# Mutating a nanobody against a YbaB/EbfC family protein

The target is a YbaB/EbfC family nucleoid-associated protein from Candidatus Legionella polyplacis.

Target sequence: MNINQSFSKLLEEARKIQEKMQETQQQLSDIVVEGKSGGDLVVIKMDGNHEVRNGWVKIDSTLIDNINMLEDLIAAAINDAKRKIEKISKEKMNKLSTGFEIPIDLMKNS

Starting nanobody binder, numbered sequentially along the chain: QVQLVESGGGLVQAEGSLRLSCLVSGDIDVDGSRGWYRQAPGKQREFVARISALGNTKYADSVRGRFTISKDNSKKTLYLQMGSLQPEDTAVYYCRLILVDDYWGQGTQVTVSS

Predicted starting complex, target first:
Amino acid sequence: MNINQSFSKLLEEARKIQEKMQETQQQLSDIVVEGKSGGDLVVIKMDGNHEVRNGWVKIDSTLIDNINMLEDLIAAAINDAKRKIEKISKEKMNKLSTGFEIPIDLMKNS
Amino acid sequence: QVQLVESGGGLVQAEGSLRLSCLVSGDIDVDGSRGWYRQAPGKQREFVARISALGNTKYADSVRGRFTISKDNSKKTLYLQMGSLQPEDTAVYYCRLILVDDYWGQGTQVTVSS
Repeated sequence: MNINQSFSKLLEEARKIQEKMQETQQQLSDIVVEGKSGGDLVVIKMDGNHEVRNGWVKIDSTLIDNINMLEDLIAAAINDAKRKIEKISKEKMNKLSTGFEIPIDLMKNS
Repeated sequence: QVQLVESGGGLVQAEGSLRLSCLVSGDIDVDGSRGWYRQAPGKQREFVARISALGNTKYADSVRGRFTISKDNSKKTLYLQMGSLQPEDTAVYYCRLILVDDYWGQGTQVTVSS
């Protein structure tokens, strides 16, 4: 593979990466997770853009008499949801980076 | 472990209707885009319909107005209501779930007689 062919292959791979990045961002925006705390006492849904929509917070009524526990469980459920989204995002980005091919000759000559 | 199982396929006459189901089994706490794809003999698998976790839908032009995708999260089931079926709709239909990995069902045969 000569230099011009290696450069053309690199440009093609760069375009594939851009297309896959856009697809991956779309897939992430379509994800909804459940963050939970205290078992099921607090359940919060969160989408891949870190938004919590109307109706996505469920709190067990037994917590109404313990505001400090409720506050702690809400924070824990939010952080649980954020961790799940971050894990998915990291895993999808890892799969994206391992799926691309870069010409070896171009890497050696650069 | 996530598994997808399609059902509801079969033989139907032209202009008929079928409802496909896809049961998502396994212990999952993540929802994502789900969809239907089909593969006719000798052809590549093609997109039919998709529904996001938020309920937004998209259809291939060839099925728009005839097919309706929906889901019931309480039953962990994805549906495809197929109406005004034509022989060109004959294919193996697959459901797909897009999370970290792509999950595919085994497929269900739909045959539309003229």

Nothing here is measured: every structure and every effect on binding is a model's prediction.

## 1. Asp29 to Phe

Problem: Summarise the predicted consequence for binding of mutating Asp29 to Phe in the binder's CDR1.

Solution: Reduced binding is predicted, and the starting design remains the running best. Asp29 forms a backbone hydrogen bond with target Glu34 and a salt bridge with target Lys84. Phenylalanine cannot make that salt bridge, which may contribute, but the mutant cannot be placed reliably enough to tell.

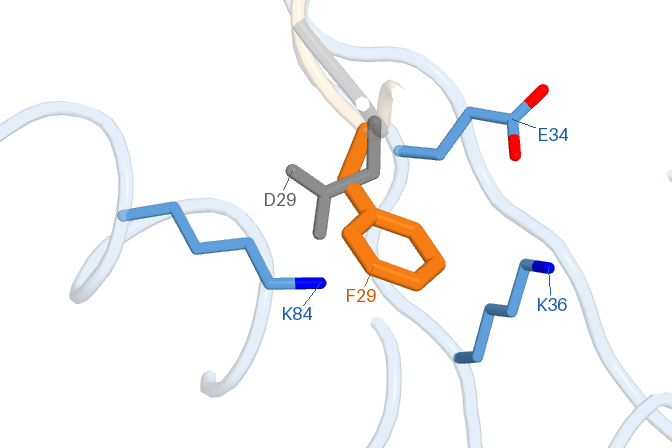
Asp29 to Phe near target Glu34, Lys36 and Lys84, with the old side chain gray, the new one orange and target residues blue. These views use one predicted model apiece and draw its polar contacts as dashes; the discussion ignores those that don't recur across predictions.

## 2. Val100 to Pro

Problem: Does Val100 to Pro, in the binder's CDR3, weaken predicted binding?

Solution: No, it is predicted to strengthen it, and this mutant becomes the running best. Valine lies against target Ile88, Glu91 and Lys95, while proline keeps only Ile88. Elsewhere, binder Arg50 gains a salt bridge with target Glu23, and binder Leu54 and Leu99 reach target Asp30 and Gln27, respectively. Losses include the hydrogen bonds from binder Ser33 to target Asp30 and from binder Leu99 to target Lys92. Proline restricts the backbone, so it may favor a loop shape that seats the binder better.

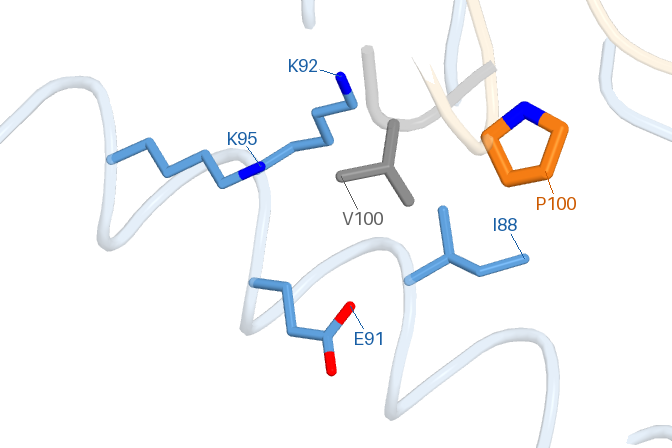
Val100 to Pro, with target Ile88, Glu91, Lys92 and Lys95.

## 3. Ala53 to Gly

Problem: Is Ala53 to Gly, in the binder's CDR2, expected to increase affinity for the target?

Solution: Yes, an increase is expected, and Gly53 joins Pro100 in the running best. Alanine touches target Ile31 and Val32. Glycine instead forms a backbone hydrogen bond with target Asp30, as does neighboring binder Leu54, which also reaches target Asp47. Binder Ser33 gains a hydrogen bond to target Gln27, while binder Asp29 loses its bond to target Glu34. Removing the methyl group probably lets the two backbones approach closely enough to pair.

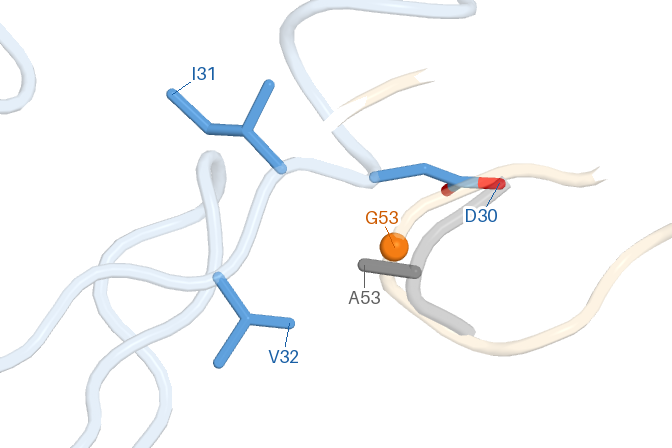
Ala53 to Gly, with target Asp30, Ile31 and Val32.

## 4. Leu54 to Gln

Problem: Assess whether Leu54 to Gln, in the binder's CDR2, damages predicted binding.

Solution: It does; predicted binding suffers badly, and Leu54 stays. Besides its backbone bond to target Asp30, leucine nestles among target Asp30, Val32, Asp47, Arg53 and Trp56. The model finds no dependable arrangement for the mutant. A polar amide is probably a poor replacement for leucine's hydrocarbon against the valine and tryptophan.

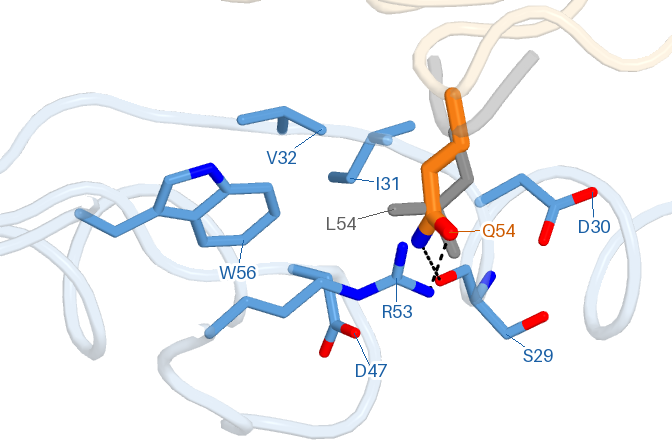
Leu54 to Gln, with target residues including Asp30, Val32, Asp47, Arg53 and Trp56.

## 5. Asp101 to Ser

Problem: Summarise the predicted effect on binding of Asp101 to Ser in the binder's CDR3.

Solution: Predicted binding is essentially unaltered, and the running best keeps Asp101. Aspartate forms a salt bridge with target Lys95, whereas serine makes no lasting contact. The bridge seems to contribute little, as is common for charge pairs that water can readily solvate.

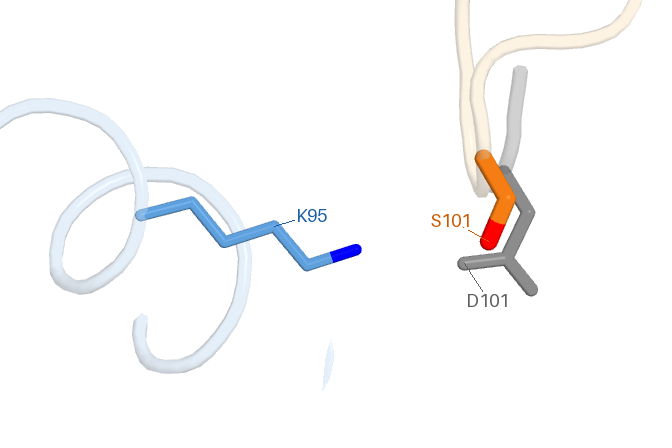
Asp101 to Ser, with target Lys95.

## 6. Pro100 to Leu

Problem: Does Pro100 to Leu, in the binder's CDR3, weaken binding in the model?

Solution: Yes, it weakens predicted binding greatly, so Pro100 stays. Proline rests against Ile88 on a target helix, and the leucine mutant has no trustworthy placement. Since proline outperforms both valine and leucine, its compact ring and constrained backbone probably matter more than hydrophobicity alone.

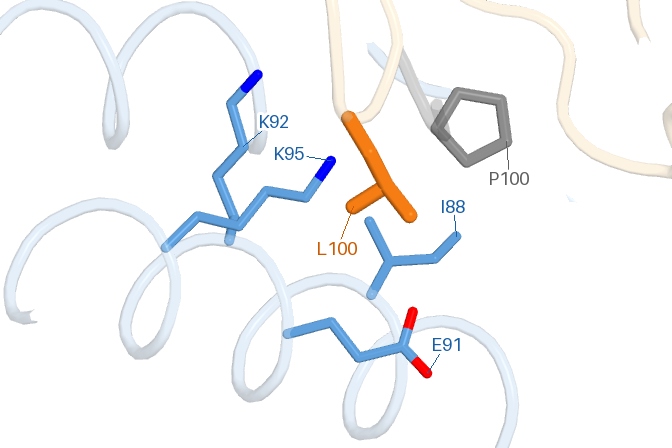
Pro100 to Leu, with target Ile88, Glu91, Lys92 and Lys95.

## 7. Arg50 to Asn

Problem: Is Arg50 to Asn, in the binder's CDR2, expected to raise affinity?

Solution: No; a decrease is expected, and Arg50 stays. Arginine lies along target Glu23 and Gln27 and forms a salt bridge with Glu23. Asparagine, shorter and neutral, holds no steady contact. Binder Ser33 and Ser52 also lose hydrogen bonds to target Gln27 and Asp30, respectively, and binder Leu54 leaves target Asp47. New CDR1 contacts with target Ile31 and Val32 apparently do not compensate.

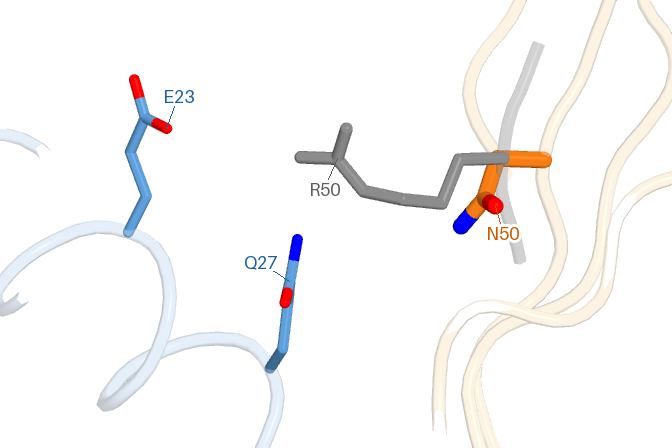
Arg50 to Asn, with target Glu23 and Gln27.

## 8. Gly32 to Ala

Problem: Assess whether Gly32 to Ala, in the binder's CDR1, harms predicted binding.

Solution: It does; predicted binding falls sharply, and Gly32 is retained. Glycine only grazes target Ile31, and the mutant's position on the target is uncertain. So faint a contact does not explain the loss. There may be no room for a methyl group, or the loop may need backbone angles that only glycine adopts easily.

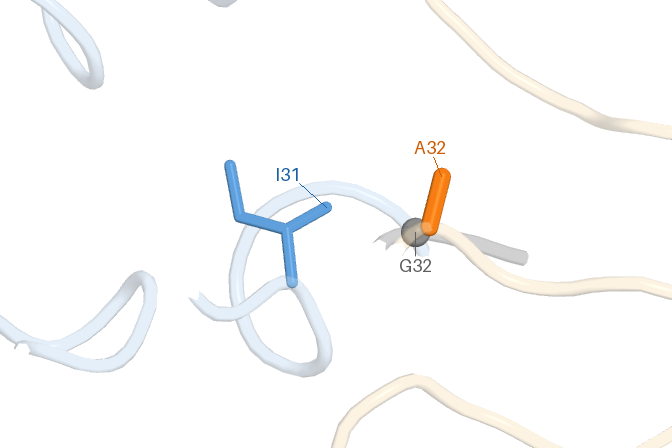
Gly32 to Ala, with target Ile31.

## 9. Leu54 to Tyr

Problem: Summarise what Leu54 to Tyr, in the binder's CDR2, is predicted to do to binding.

Solution: Greatly reduced binding is predicted, so the running best is unchanged. Leucine fits against target Val32, Arg53 and Trp56, between target Asp30 and Asp47, while the tyrosine mutant yields no convincing complex. A large, rigid ring may not fit this site and could disturb the backbone pairing with Asp30.

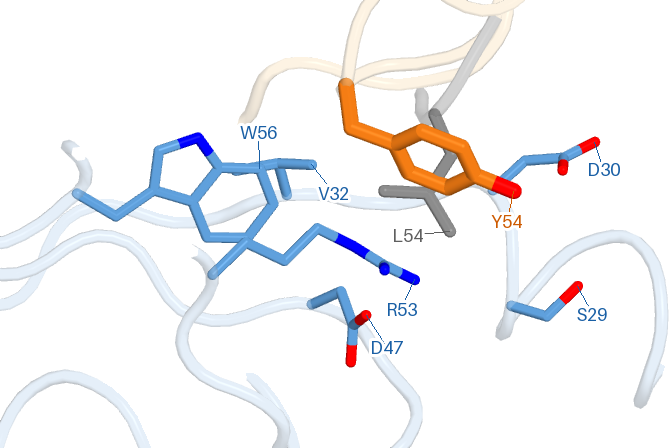
Leu54 to Tyr, with target residues including Asp30, Val32, Asp47, Arg53 and Trp56.

## 10. Arg50 to Leu

Problem: Does Arg50 to Leu, in the binder's CDR2, weaken predicted binding?

Solution: Yes, the predicted loss is large, and Arg50 again stays. Leucine has neither arginine's reach toward target Glu23 and Gln27 nor its charge, and the mutant cannot be positioned with confidence. It fares worse than asparagine, suggesting that a nonpolar group is especially unsuited to these polar neighbors.

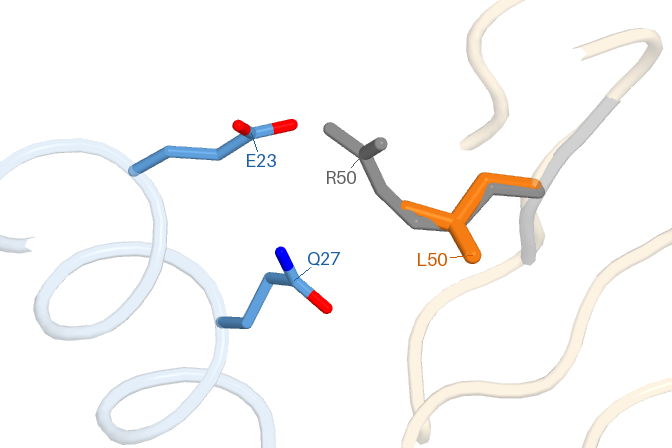
Arg50 to Leu, laid onto the earlier design's pose, with target Glu23 and Gln27.

## 11. Asp31 to His

Problem: Is Asp31 to His, in the binder's CDR1, expected to increase affinity?

Solution: No; affinity is expected to drop, and Asp31 is kept. Both residues make the same backbone hydrogen bond with Val32 on a target strand, so the local contact does not explain the result. Binder Arg50 does lose its salt bridge with target Glu23, which may reflect a shift in how the binder sits.

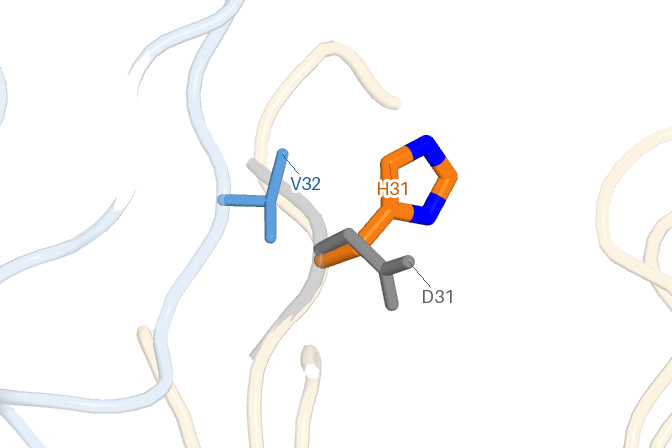
Asp31 to His, with target Val32.

## 12. Leu54 to Lys

Problem: Assess whether Leu54 to Lys, in the binder's CDR2, damages binding in the model.

Solution: It does; predicted binding suffers, and Leu54 remains. Lysine keeps the backbone bond to target Asp30 and adds salt bridges with target Asp30 and Asp47. However, it gives up leucine's packing against target Val32, Arg53 and Trp56 and brings a positive charge close to that arginine. The bridges may explain why it loses less than glutamine or tyrosine, but they do not seem to replace a good hydrophobic fit.

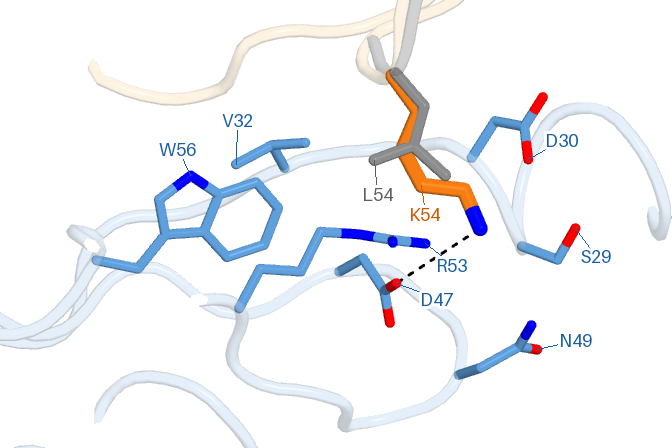
Leu54 to Lys, with target residues including Asp30, Val32, Asp47, Arg53 and Trp56.

## 13. Leu99 to Trp

Problem: Summarise the predicted consequence for binding of Leu99 to Trp in the binder's CDR3.

Solution: Enhanced binding is predicted, and Trp99 joins Gly53 and Pro100 in the running best. Leucine touches target Gln27, Leu28, Ile31 and Lys92. Tryptophan keeps these, extends to target Ile88 and hydrogen bonds to Gln27. Its broad ring probably fills this largely hydrophobic patch between helices more completely.

Binder Pro100 gains a backbone hydrogen bond to target Lys92, and binder Val30 and Asp31 settle against target Ile31 and Val32, respectively. Binder Ser33 and Arg50 let go of target Gln27, and Arg50 loses its salt bridge with target Glu23, so a better design need not have that bridge.

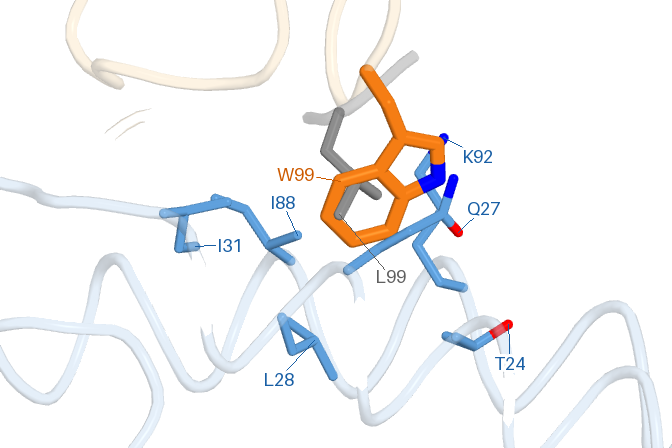
Leu99 to Trp, with target Thr24, Gln27, Leu28, Ile31, Ile88 and Lys92.

## 14. Trp99 to Gly

Problem: Does Trp99 to Gly, in the binder's CDR3, weaken predicted binding?

Solution: Yes, it weakens predicted binding severely, and Trp99 stays. Glycine has no side chain to cover target Gln27, Leu28, Ile31, Ile88 and Lys92, and the model cannot settle on a complex. The mutation probably empties the patch and loosens the loop as well.

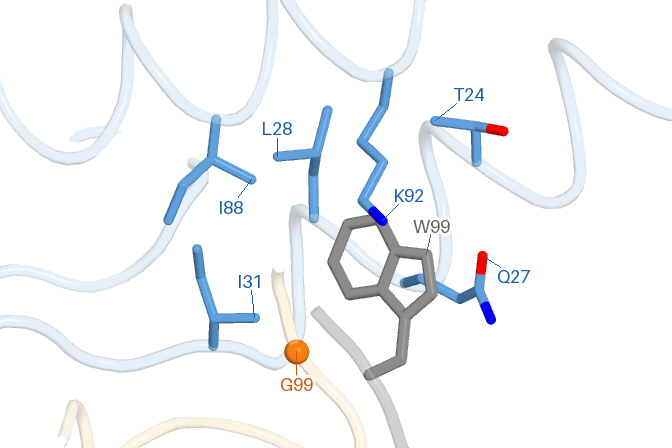
Trp99 to Gly, laid onto the earlier design's pose, with target residues including Gln27, Leu28, Ile31, Ile88 and Lys92.

## 15. Asp29 to Gly

Problem: Is Asp29 to Gly, in the binder's CDR1, expected to improve affinity?

Solution: No; a decrease is expected, and Asp29 stays. In the running best, aspartate only brushes target Val33 and Glu34, and glycine is similarly marginal near target Val33 and Ile88. These contacts do not account for the loss. Aspartate may help shape CDR1, or its charge may suit the target's nearby lysines.

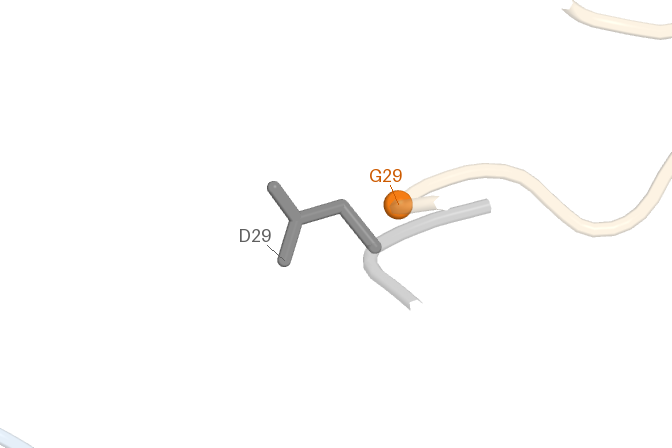
Asp29 to Gly, with no target residue close enough to be drawn.

## 16. Gly53 to Trp

Problem: Assess whether Gly53 to Trp, in the binder's CDR2, damages predicted binding.

Solution: It does; predicted binding suffers greatly, and Gly53 is kept. Glycine pairs its backbone with that of target Asp30, whereas the tryptophan mutant has no credible placement. Even alanine is less favorable here, so a bulky ring probably holds the backbones apart.

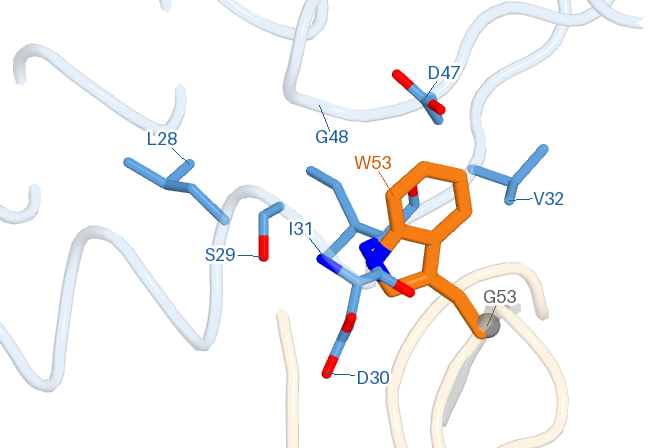
Gly53 to Trp, laid onto the earlier design's pose, with target residues including Ser29, Asp30, Ile31 and Val32.

## 17. Asp29 to Trp

Problem: Summarise the modelled effect on binding of Asp29 to Trp in the binder's CDR1.

Solution: Much reduced binding is predicted, so Asp29 remains. Aspartate hardly meets the target, while tryptophan lies against target Lys84, Lys87 and Ile88. Binder Ser52 and Ile98 gain hydrogen bonds to target Asp30 and Lys92, respectively, and binder Trp99 reaches target Thr24. These gains leave the result unexplained. Phenylalanine, glycine and tryptophan all lose to aspartate, hinting that its charge or its influence on the loop matters more than added contact.

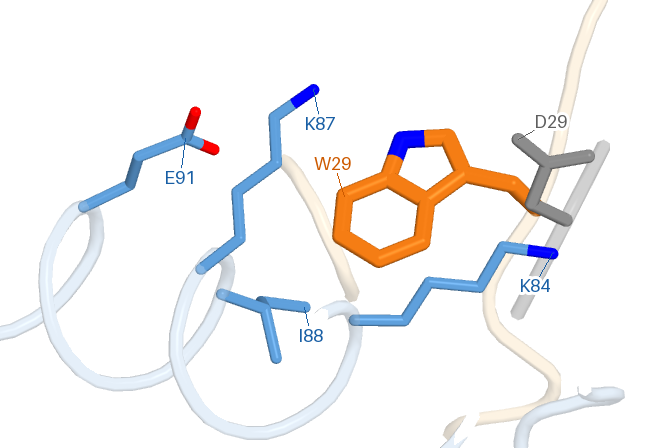
Asp29 to Trp, with target Lys84, Lys87, Ile88 and Glu91.

## 18. Trp99 to Val

Problem: Does Trp99 to Val, in the binder's CDR3, weaken predicted binding?

Solution: Yes, by a large predicted margin, and Trp99 stays. Valine still touches target Gln27 and Ile31, but loses target Leu28, Ile88 and Lys92 and the hydrogen bond to Gln27. The backbone bond to target Lys92 passes from binder Pro100 to Ile98, and binder Asp101 forms a salt bridge with target Lys95. Neither appears to offset a side chain too small to span the patch.

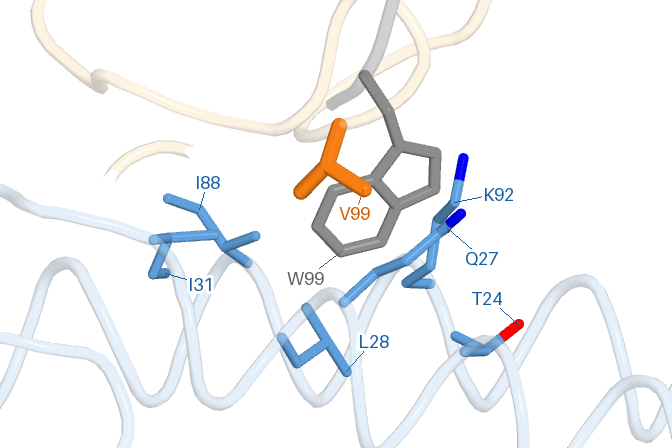
Trp99 to Val, with target Thr24, Gln27, Leu28, Ile31, Ile88 and Lys92.

## The final design

The best design overall is mutant 13, carrying Ala53 to Gly, Leu99 to Trp and Val100 to Pro. It is predicted to bind far better than the starting design, with moderate confidence in the modelled interface.

Final sequence: QVQLVESGGGLVQAEGSLRLSCLVSGDIDVDGSRGWYRQAPGKQREFVARISGLGNTKYADSVRGRFTISKDNSKKTLYLQMGSLQPEDTAVYYCRLIWPDDYWGQGTQVTVSS

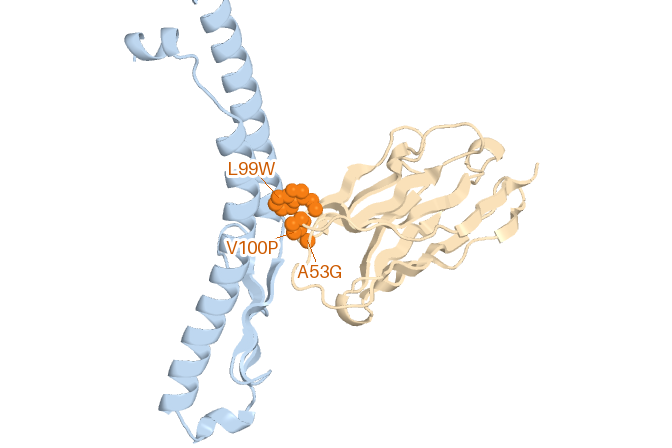
The whole final complex, with the target pale blue, the binder pale orange and the side chains that differ from the start as orange spheres.

## What this target wants from a binder

The predictions favor backbone pairing along target Asp30 to Val32, supported by well-fitted hydrophobic side chains. In CDR2, binder position 53 does best as glycine, and position 54 as leucine against target Val32, Arg53 and Trp56, with both backbones bonded to target Asp30 and binder Ser52 alongside. In CDR1, binder Asp31 pairs with target Val32, while binder Val30, never varied, covers target Ile31, Val33 and Ile88.

In CDR3, the predictions favor a large aromatic side chain at position 99, where tryptophan spans target Gln27, Leu28, Ile31, Ile88 and Lys92. Proline is preferred at 100, next to target Ile88 and Lys92.

They disfavor adding bulk at binder positions 32, 53 and 100, shrinking 99, and placing polar, charged or bulky aromatic groups at 54. Binder Asp29, Gly32 and Arg50 are worth keeping despite little direct contact in the final model. Salt bridges alone are a poor guide: the one from binder Asp101 appears dispensable, and those gained by lysine at 54 do not make up for the lost leucine.